A binder for this bacterial DUF4254 domain-containing protein must recognize a helical surface on which aromatic and aliphatic side chains lie among amides, acids and bases. Covering the nonpolar groups releases ordered water, but covering their polar neighbours costs hydrogen bonds that must somehow be replaced. The problem is to meet both demands with a single face of a 94-residue minibinder.

Target sequence: MAETLGSLVDKLSIKNLRIWHLDEALEDAETPALKREELQTKRDLADRQRQELAKEIDSFLGAALRGEVRIRDEKIKMYTNTNVSSSSAIKELGNAVSELAFRNIKLWHLEDEVRRTDLPDAVIVQTKRKIDATNQERNDLMDKVDEILSNHTNSHGGNG

Starting binder: GKKRKELRKLFRKFMRVASKGMKDPEIKKELKKILKKIFEILKNSPEFQEYLEKVVGPENAGSIDAAADAFVEGGLFLSFLELMNKALKFLKND

Co-folded model of the target and the binder:
Amino acid sequence: MAETLGSLVDKLSIKNLRIWHLDEALEDAETPALKREELQTKRDLADRQRQELAKEIDSFLGAALRGEVRIRDEKIKMYTNTNVSSSSAIKELGNAVSELAFRNIKLWHLEDEVRRTDLPDAVIVQTKRKIDATNQERNDLMDKVDEILSNHTNSHGGNG
Amino acid sequence: GKKRKELRKLFRKFMRVASKGMKDPEIKKELKKILKKIFEILKNSPEFQEYLEKVVGPENAGSIDAAADAFVEGGLFLSFLELMNKALKFLKND
Repeated sequence: MAETLGSLVDKLSIKNLRIWHLDEALEDAETPALKREELQTKRDLADRQRQELAKEIDSFLGAALRGEVRIRDEKIKMYTNTNVSSSSAIKELGNAVSELAFRNIKLWHLEDEVRRTDLPDAVIVQTKRKIDATNQERNDLMDKVDEILSNHTNSHGGNG
Repeated sequence: GKKRKELRKLFRKFMRVASKGMKDPEIKKELKKILKKIFEILKNSPEFQEYLEKVVGPENAGSIDAAADAFVEGGLFLSFLELMNKALKFLKND
């Protein structure tokens, strides 16, 4: 099925966090030898997927923002001054992508906390509620990324 | 080695501090301090310098303070996640 920019950025954020976790496990001396092979296979796959996602996002953004993305900071500033709509869409998209990446960082922390042993049940329930709320925000931000791109392409009309 | 362990602790600390609230100016100041320590560990890697120039631009990449400011004030969290995974490889080849 078709992937969206929001979903691609979300997946990229998750892949980076997953690779970090897998690398921590692979460097842990207590990790059993049998499990190391499984972890290495998962890590290699995740890294290939991360590289493919990054290229797909770059291609998608380049095509969507053609002309503005290929220009250096100085020329981007000039186009920003003459094409306010394009400049606003670039800022809105960058902000939404940043907020989405932040929500994945927050989820990683919250999931790590909920795995701690000996936490009181009330703390676990509160943390799980925070995870649920943060997941809702993450889903909303994915939709926002897609909405910003859709509004930009509709407003510009794709006039060649 | 010793630099790898320090980097891992700093990246984990960055994520923990960021989760407390990215709007808070005091949190931003602490994030900048953590990121400066990460950049100091990585500063002698040519691959890191190339990465940093792409992310914050050459004018900010020449100063650790300017680069850390650009990272935190620009909200470059997707770039931070990417750095987290590249940084340990930068050290493996030293």

All structures here are generated by computation, and every effect on binding is predicted from them, not measured. Each round mutates the parent, meaning the best binder so far, and is judged against it.

Round 1 makes the mutation N85M. Think of it as a predicted downgrade to binding. In the parent, N85 on helix 6 hydrogen-bonds to target N16 and to the backbone of target N16 and W20, while resting against target I19. Methionine has no amide to reproduce these bonds, which probably explains why the variant cannot be placed reliably on the target.

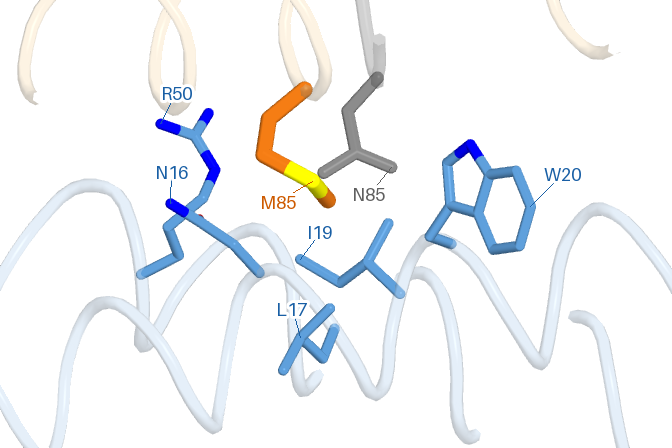
N85M is shown near target N16, I19 and W20, with the old side chain gray, the new one orange and the target's residues blue. Each close-up shows one of several predicted models, with close polar atoms joined by dashes; the text follows the consensus of the predictions, so the two can differ.

In round 2, if the binder takes on E82W, its engagement with the target is expected to be impaired. E82, also on helix 6, only grazes target N16, and the variant has no dependable binding mode. So faint a contact explains little, though the bulky indole may be hard to accommodate.

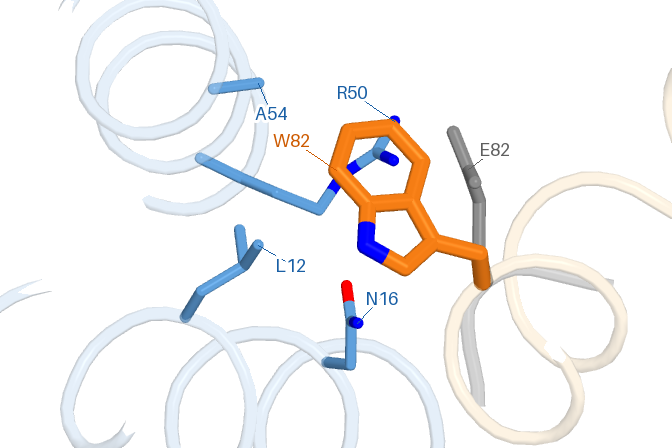
E82W is shown with target L12, N16, R50 and A54.

In round 3, F77Y yields a binder predicted to grip the target more firmly than the parent does. F77 on helix 6 lies against target A101 and I105, and tyrosine keeps only the I105 contact. The additions come elsewhere: binder E82 now touches target L12, hydrogen-bonds to target N16 and forms a salt bridge with target R50. The hydroxyl may therefore act indirectly, by adjusting how the helix sits. F77Y is carried forward.

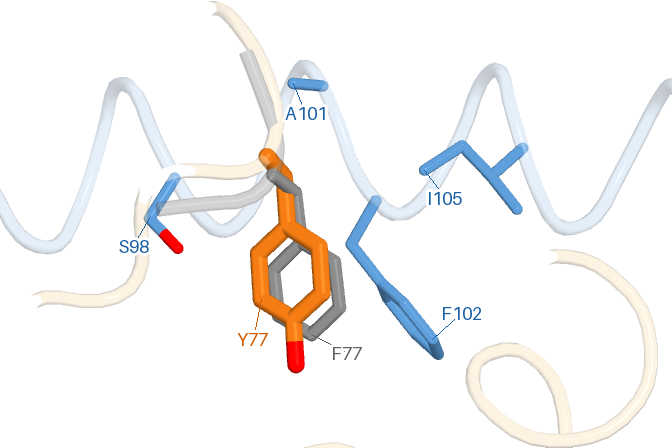
F77Y is shown with target S98, A101, F102 and I105.

Round 4 tests L81D. Predicted verdict: a large loss. L81 on helix 6 nestles among target S13, N16, L17 and I105, whereas the aspartate variant finds no convincing fit. A carboxylate here would presumably shed its water with no positive partner among those residues, while also giving up leucine's nonpolar contacts.

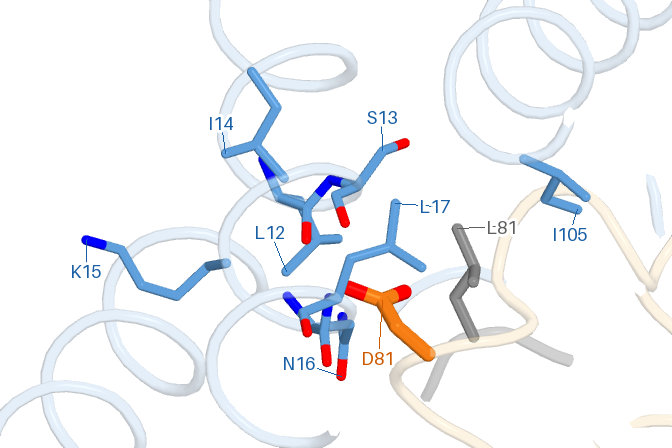
L81D is overlaid on the parent's pose, near target S13, N16, L17 and I105.

Round 5 introduces G75L. Think of this as a step down in modelled binding. G75 sits in the loop before helix 6 and just brushes target S98; with leucine, the binder's position becomes uncertain. Glycine permits close approaches and unusual backbone angles, and the loop may need either.

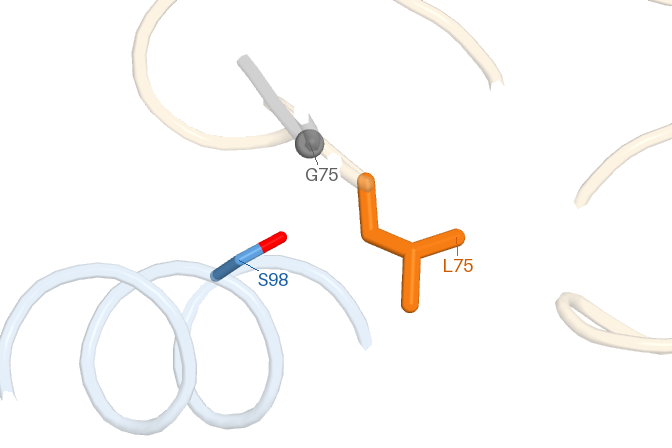
G75L is shown beside target S98.

If the binder takes on E53P and L81D in round 6, its predicted engagement is severely impaired. E53 on helix 3 has no lasting contact with the target, L81 again loses its nonpolar side chain, and no reliable complex emerges. Proline may disturb helix 3, but L81D alone is enough for a large loss, so the effect of E53P cannot be read.

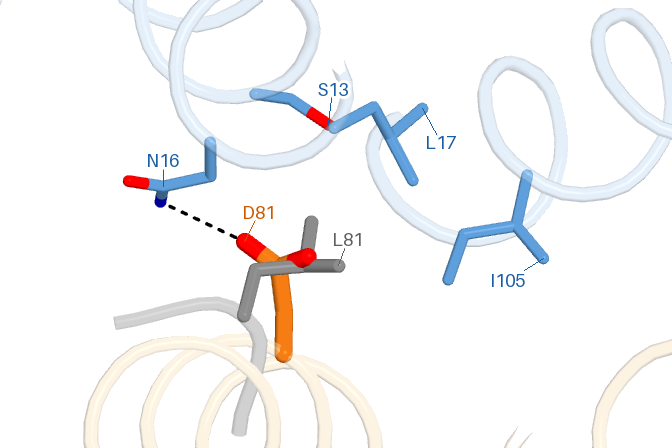
L81D is shown with target S13, N16, L17 and I105.

In round 7, L76K with Y77N yields a binder expected to hold the target far less firmly. The binder's loop residue L76 makes no steady contact, while Y77 leans on target I105. The variant has no well-defined placement. Removing the aromatic ring is a plausible cause, although a new charge in the loop could also contribute.

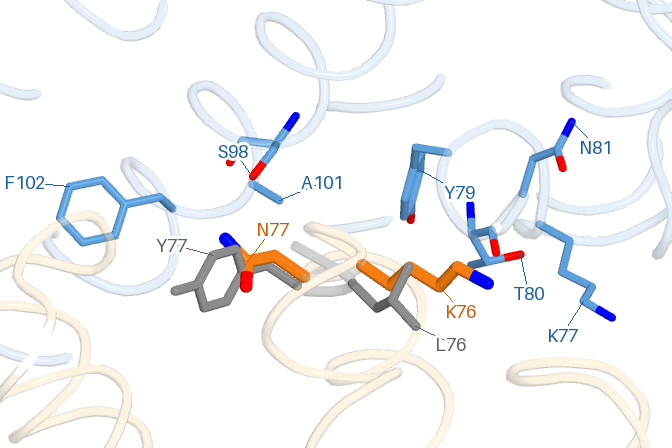
L76K and Y77N are overlaid on the parent's pose, near target Y79, S98, A101 and F102.

Round 8 combines R16K, Y77F, S79R and M84P. Computed verdict: a large loss. In the parent, R16 on helix 1 meets target H109; on helix 6, Y77 meets target I105, M84 meets target W20, and S79 has no regular partner. None of the replacements can be located with confidence. Proline within a helix is the natural suspect, since it removes a backbone hydrogen bond, but the four effects are not separated.

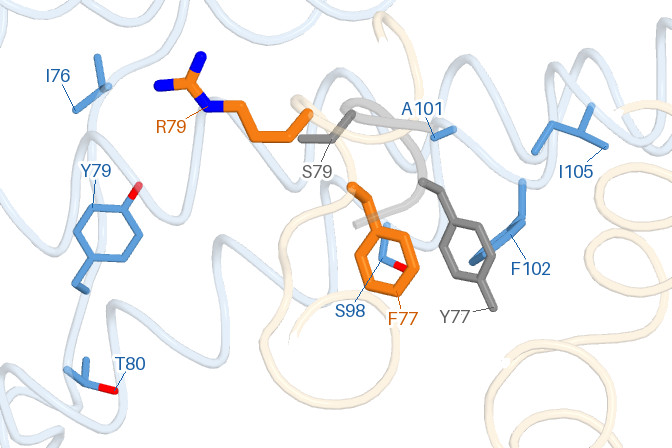
Y77F and S79R are shown near target Y79, S98, F102 and I105.

Round 9 brings R12K, A18L, Y77F and L88M. Think of the set as a predicted upgrade to binding. On helix 1, K12 preserves arginine's contacts with target W20 and W108 and its salt bridge to target E24. Where binder A18 scarcely reaches target F102, leucine lies against both F102 and I105. On helix 6, the ring at 77 moves from target I105 to F102, and M88 gives up leucine's glancing contacts with target D23 and E27.

Elsewhere, binder M22 loses its packing with target E99 and F102, as does binder E82 with target L12. Better coverage of the nonpolar patch by L18 is an attractive explanation for the net gain, but no mutation can be credited alone. All four pass into the new parent.

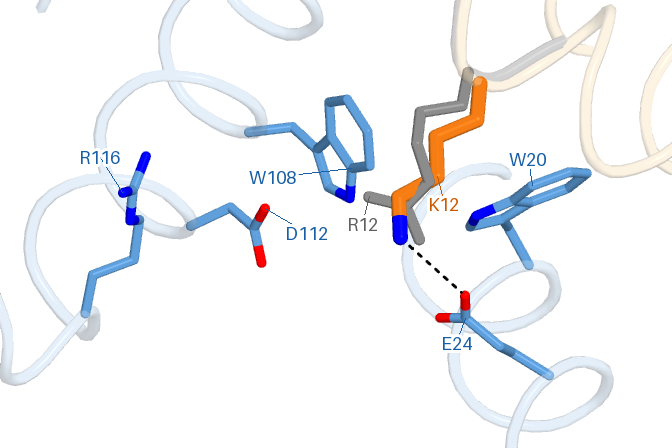
R12K is shown near target W20, E24 and W108.

In round 10, if the binder takes on K12R and K86W, its engagement is predicted to be enhanced. The restored R12 has the same target partners as lysine: W20, W108 and E24. Position 86 on helix 6 makes no persistent contact before or after. Binder R4 and R8 gain packing against target E27 and E24, respectively, and binder K92 gains a hydrogen bond to target Q40. These indirect changes do not reveal which mutation matters, and both are kept.

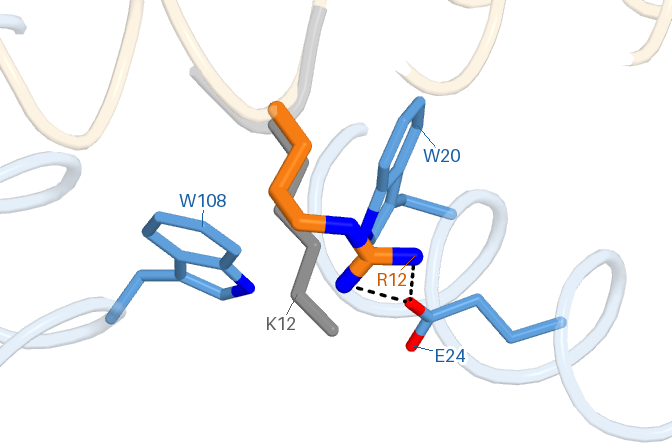
K12R is shown with target W20, E24 and W108.

In round 11, M88K yields a binder with a much weaker predicted grip. M88 only skims target W20, D23 and E27, and lysine might seem a good match for the two acids, yet the variant settles into no clear arrangement. The contacts do not account for this. Both leucine and methionine are tolerated here, so a nonpolar side chain may support the binder's own packing.

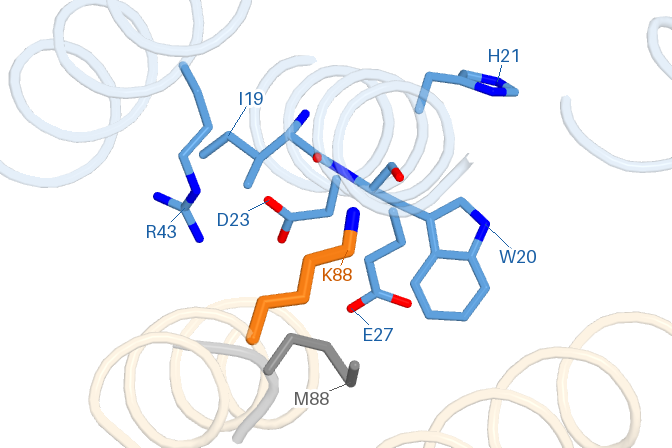
M88K is overlaid on the parent's pose, near target W20, D23, E27 and R43.

Round 12 tests M84Q. Predicted verdict: a large loss. Binder M84 rests against the indole of target W20, and with glutamine the complex is no longer well defined. The two side chains are similar in length, which suggests that nonpolar character is what suits this position.

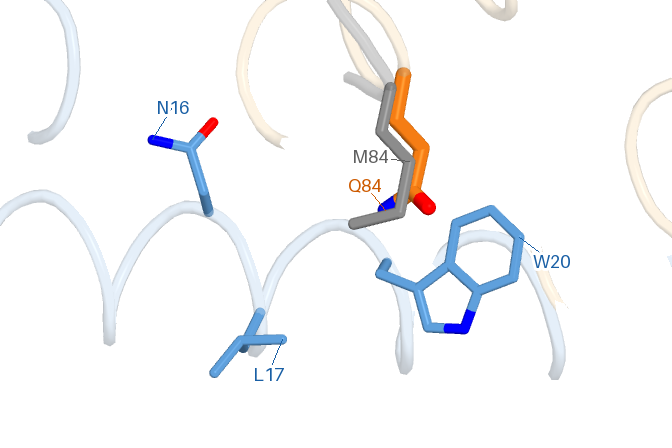
M84Q is shown with target N16, L17 and W20.

Round 13 makes L7I. Think of it as a step up in computed binding. Neither side chain at this helix 1 position steadily touches the target, and the hydrogen bond from binder K92 to target Q40 disappears. The contacts leave the gain unexplained. L7I joins the parent.

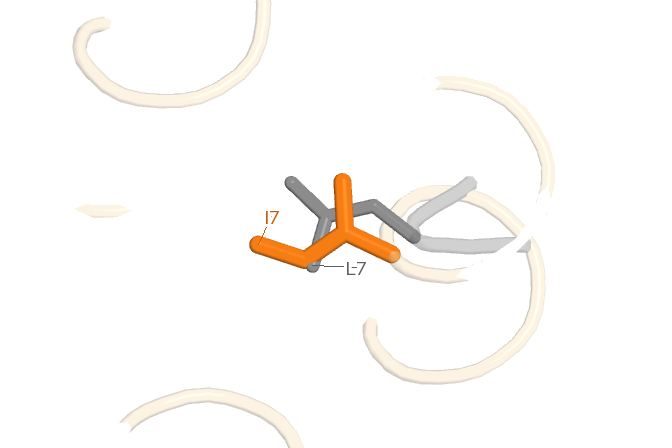
L7I is shown with no target residue close enough to draw.

If the binder takes on M15F and L81F in round 14, its engagement is expected to be greatly impaired. M15 on helix 1 spans target W20, I105 and W108, while L81 fits among target S13, N16, L17 and I105. With both changed, no trustworthy placement is found. A rigid ring could crowd either site, and this pair cannot show which.

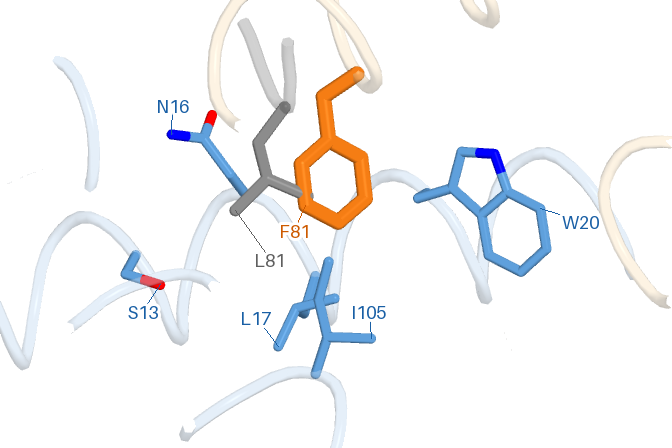
L81F is shown with target S13, N16, L17, W20 and I105.

In round 15, L78F yields a binder modelled to grip far less firmly than the parent. L78 on helix 6 touches target L12, and phenylalanine reaches target S13, V97 and A101 as well. However, the binder shifts: its M22 leaves target F102, and its E82 loses both the hydrogen bond to target N16 and the salt bridge to target R50. The larger ring appears to gain local contact at the expense of the wider fit.

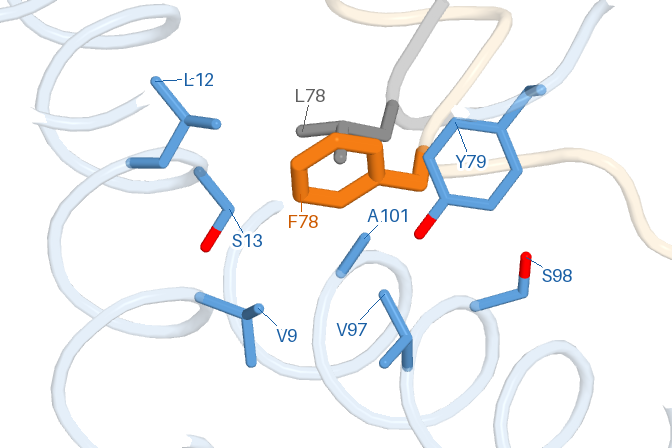
L78F is shown near target L12, S13, V97 and A101.

Round 16 tests L81F alone. Computed verdict: a large loss. Leucine's fit among target S13, N16, L17 and I105 gives way to an uncertain complex. This suffices to account for round 14 and leaves M15F unjudged. Since aspartate and phenylalanine both fare badly, the site seems to select for size and shape as well as hydrophobicity.

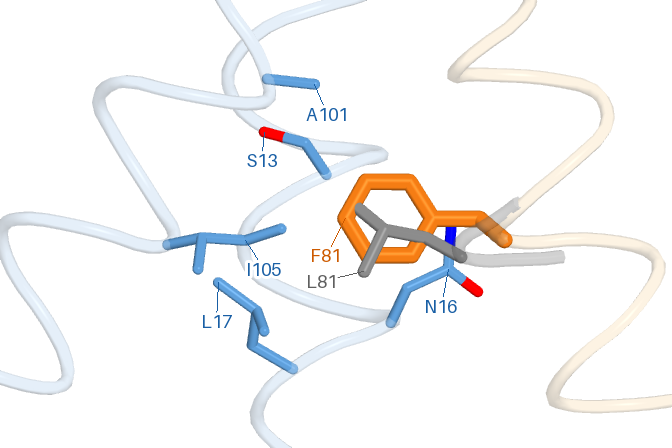
L81F is shown with target S13, N16, L17, A101 and I105.

Round 17 introduces L78S. Think of it as a major downgrade to predicted binding. Small, polar serine is unlikely to replace leucine's contact with target L12, and the variant has no secure position. Together with L78F, this points to a need for a medium-sized nonpolar side chain.

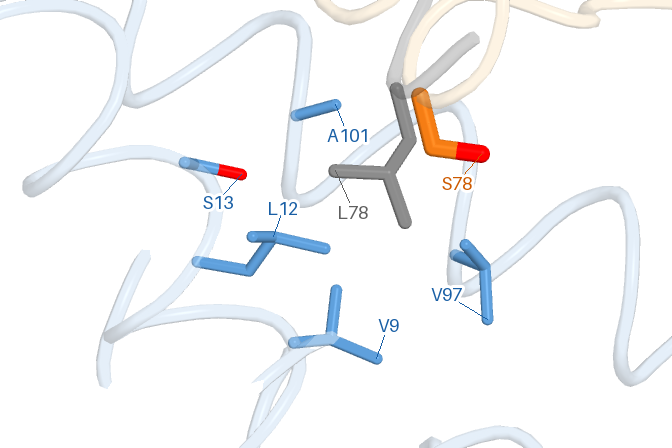
L78S is overlaid on the parent's pose, near target V9, L12, S13, V97 and A101.

The best design is the one made in round 13, which is predicted to bind far better than the start and has a confidently modelled interface. It differs from the start by L7I, A18L, K86W and L88M, positions 12 and 77 having returned to their original residues.

Final binder: GKKRKEIRKLFRKFMRVLSKGMKDPEIKKELKKILKKIFEILKNSPEFQEYLEKVVGPENAGSIDAAADAFVEGGLFLSFLELMNWAMKFLKND

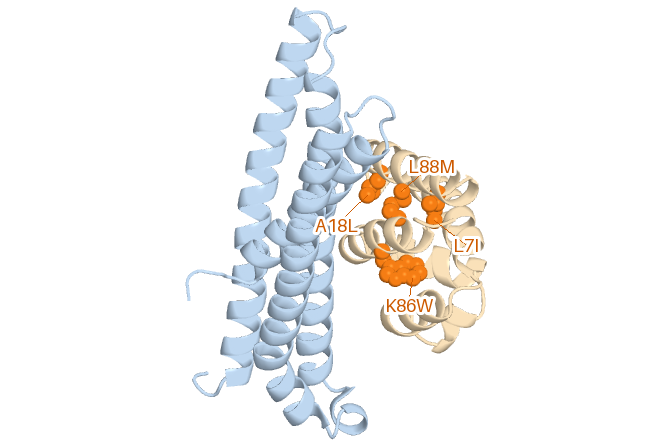
The final complex shows the target in pale blue and the binder in pale orange, with side chains that differ from the start as orange spheres.

The predictions favor a binder that presents closely fitted nonpolar side chains from helices 1 and 6. Binder F11, M15 and M84 gather around target W20, while binder L18, M22 and F77 cover target F102. Position 77 accepts phenylalanine or tyrosine, with tyrosine ahead in the only direct comparison. Leucine is preferred at 78, against target L12, and at 81, among target S13, N16, L17 and I105.

Around this core, the predictions favor matched polar partners: an amide at binder 85 for target N16, an acid at 82 for target N16 and R50, and glycine at 75, whose backbone bonds to target S98. Basic residues at binder 4, 8 and 12 pair with target E27 and E24, and binder K23 pairs with target E99, although none of these is tested alone. The changes to avoid are phenylalanine or small polar residues at 78 and 81, polar replacements for methionine at 84 and 88, added bulk at 75 or 82, and loss of the amide at 85.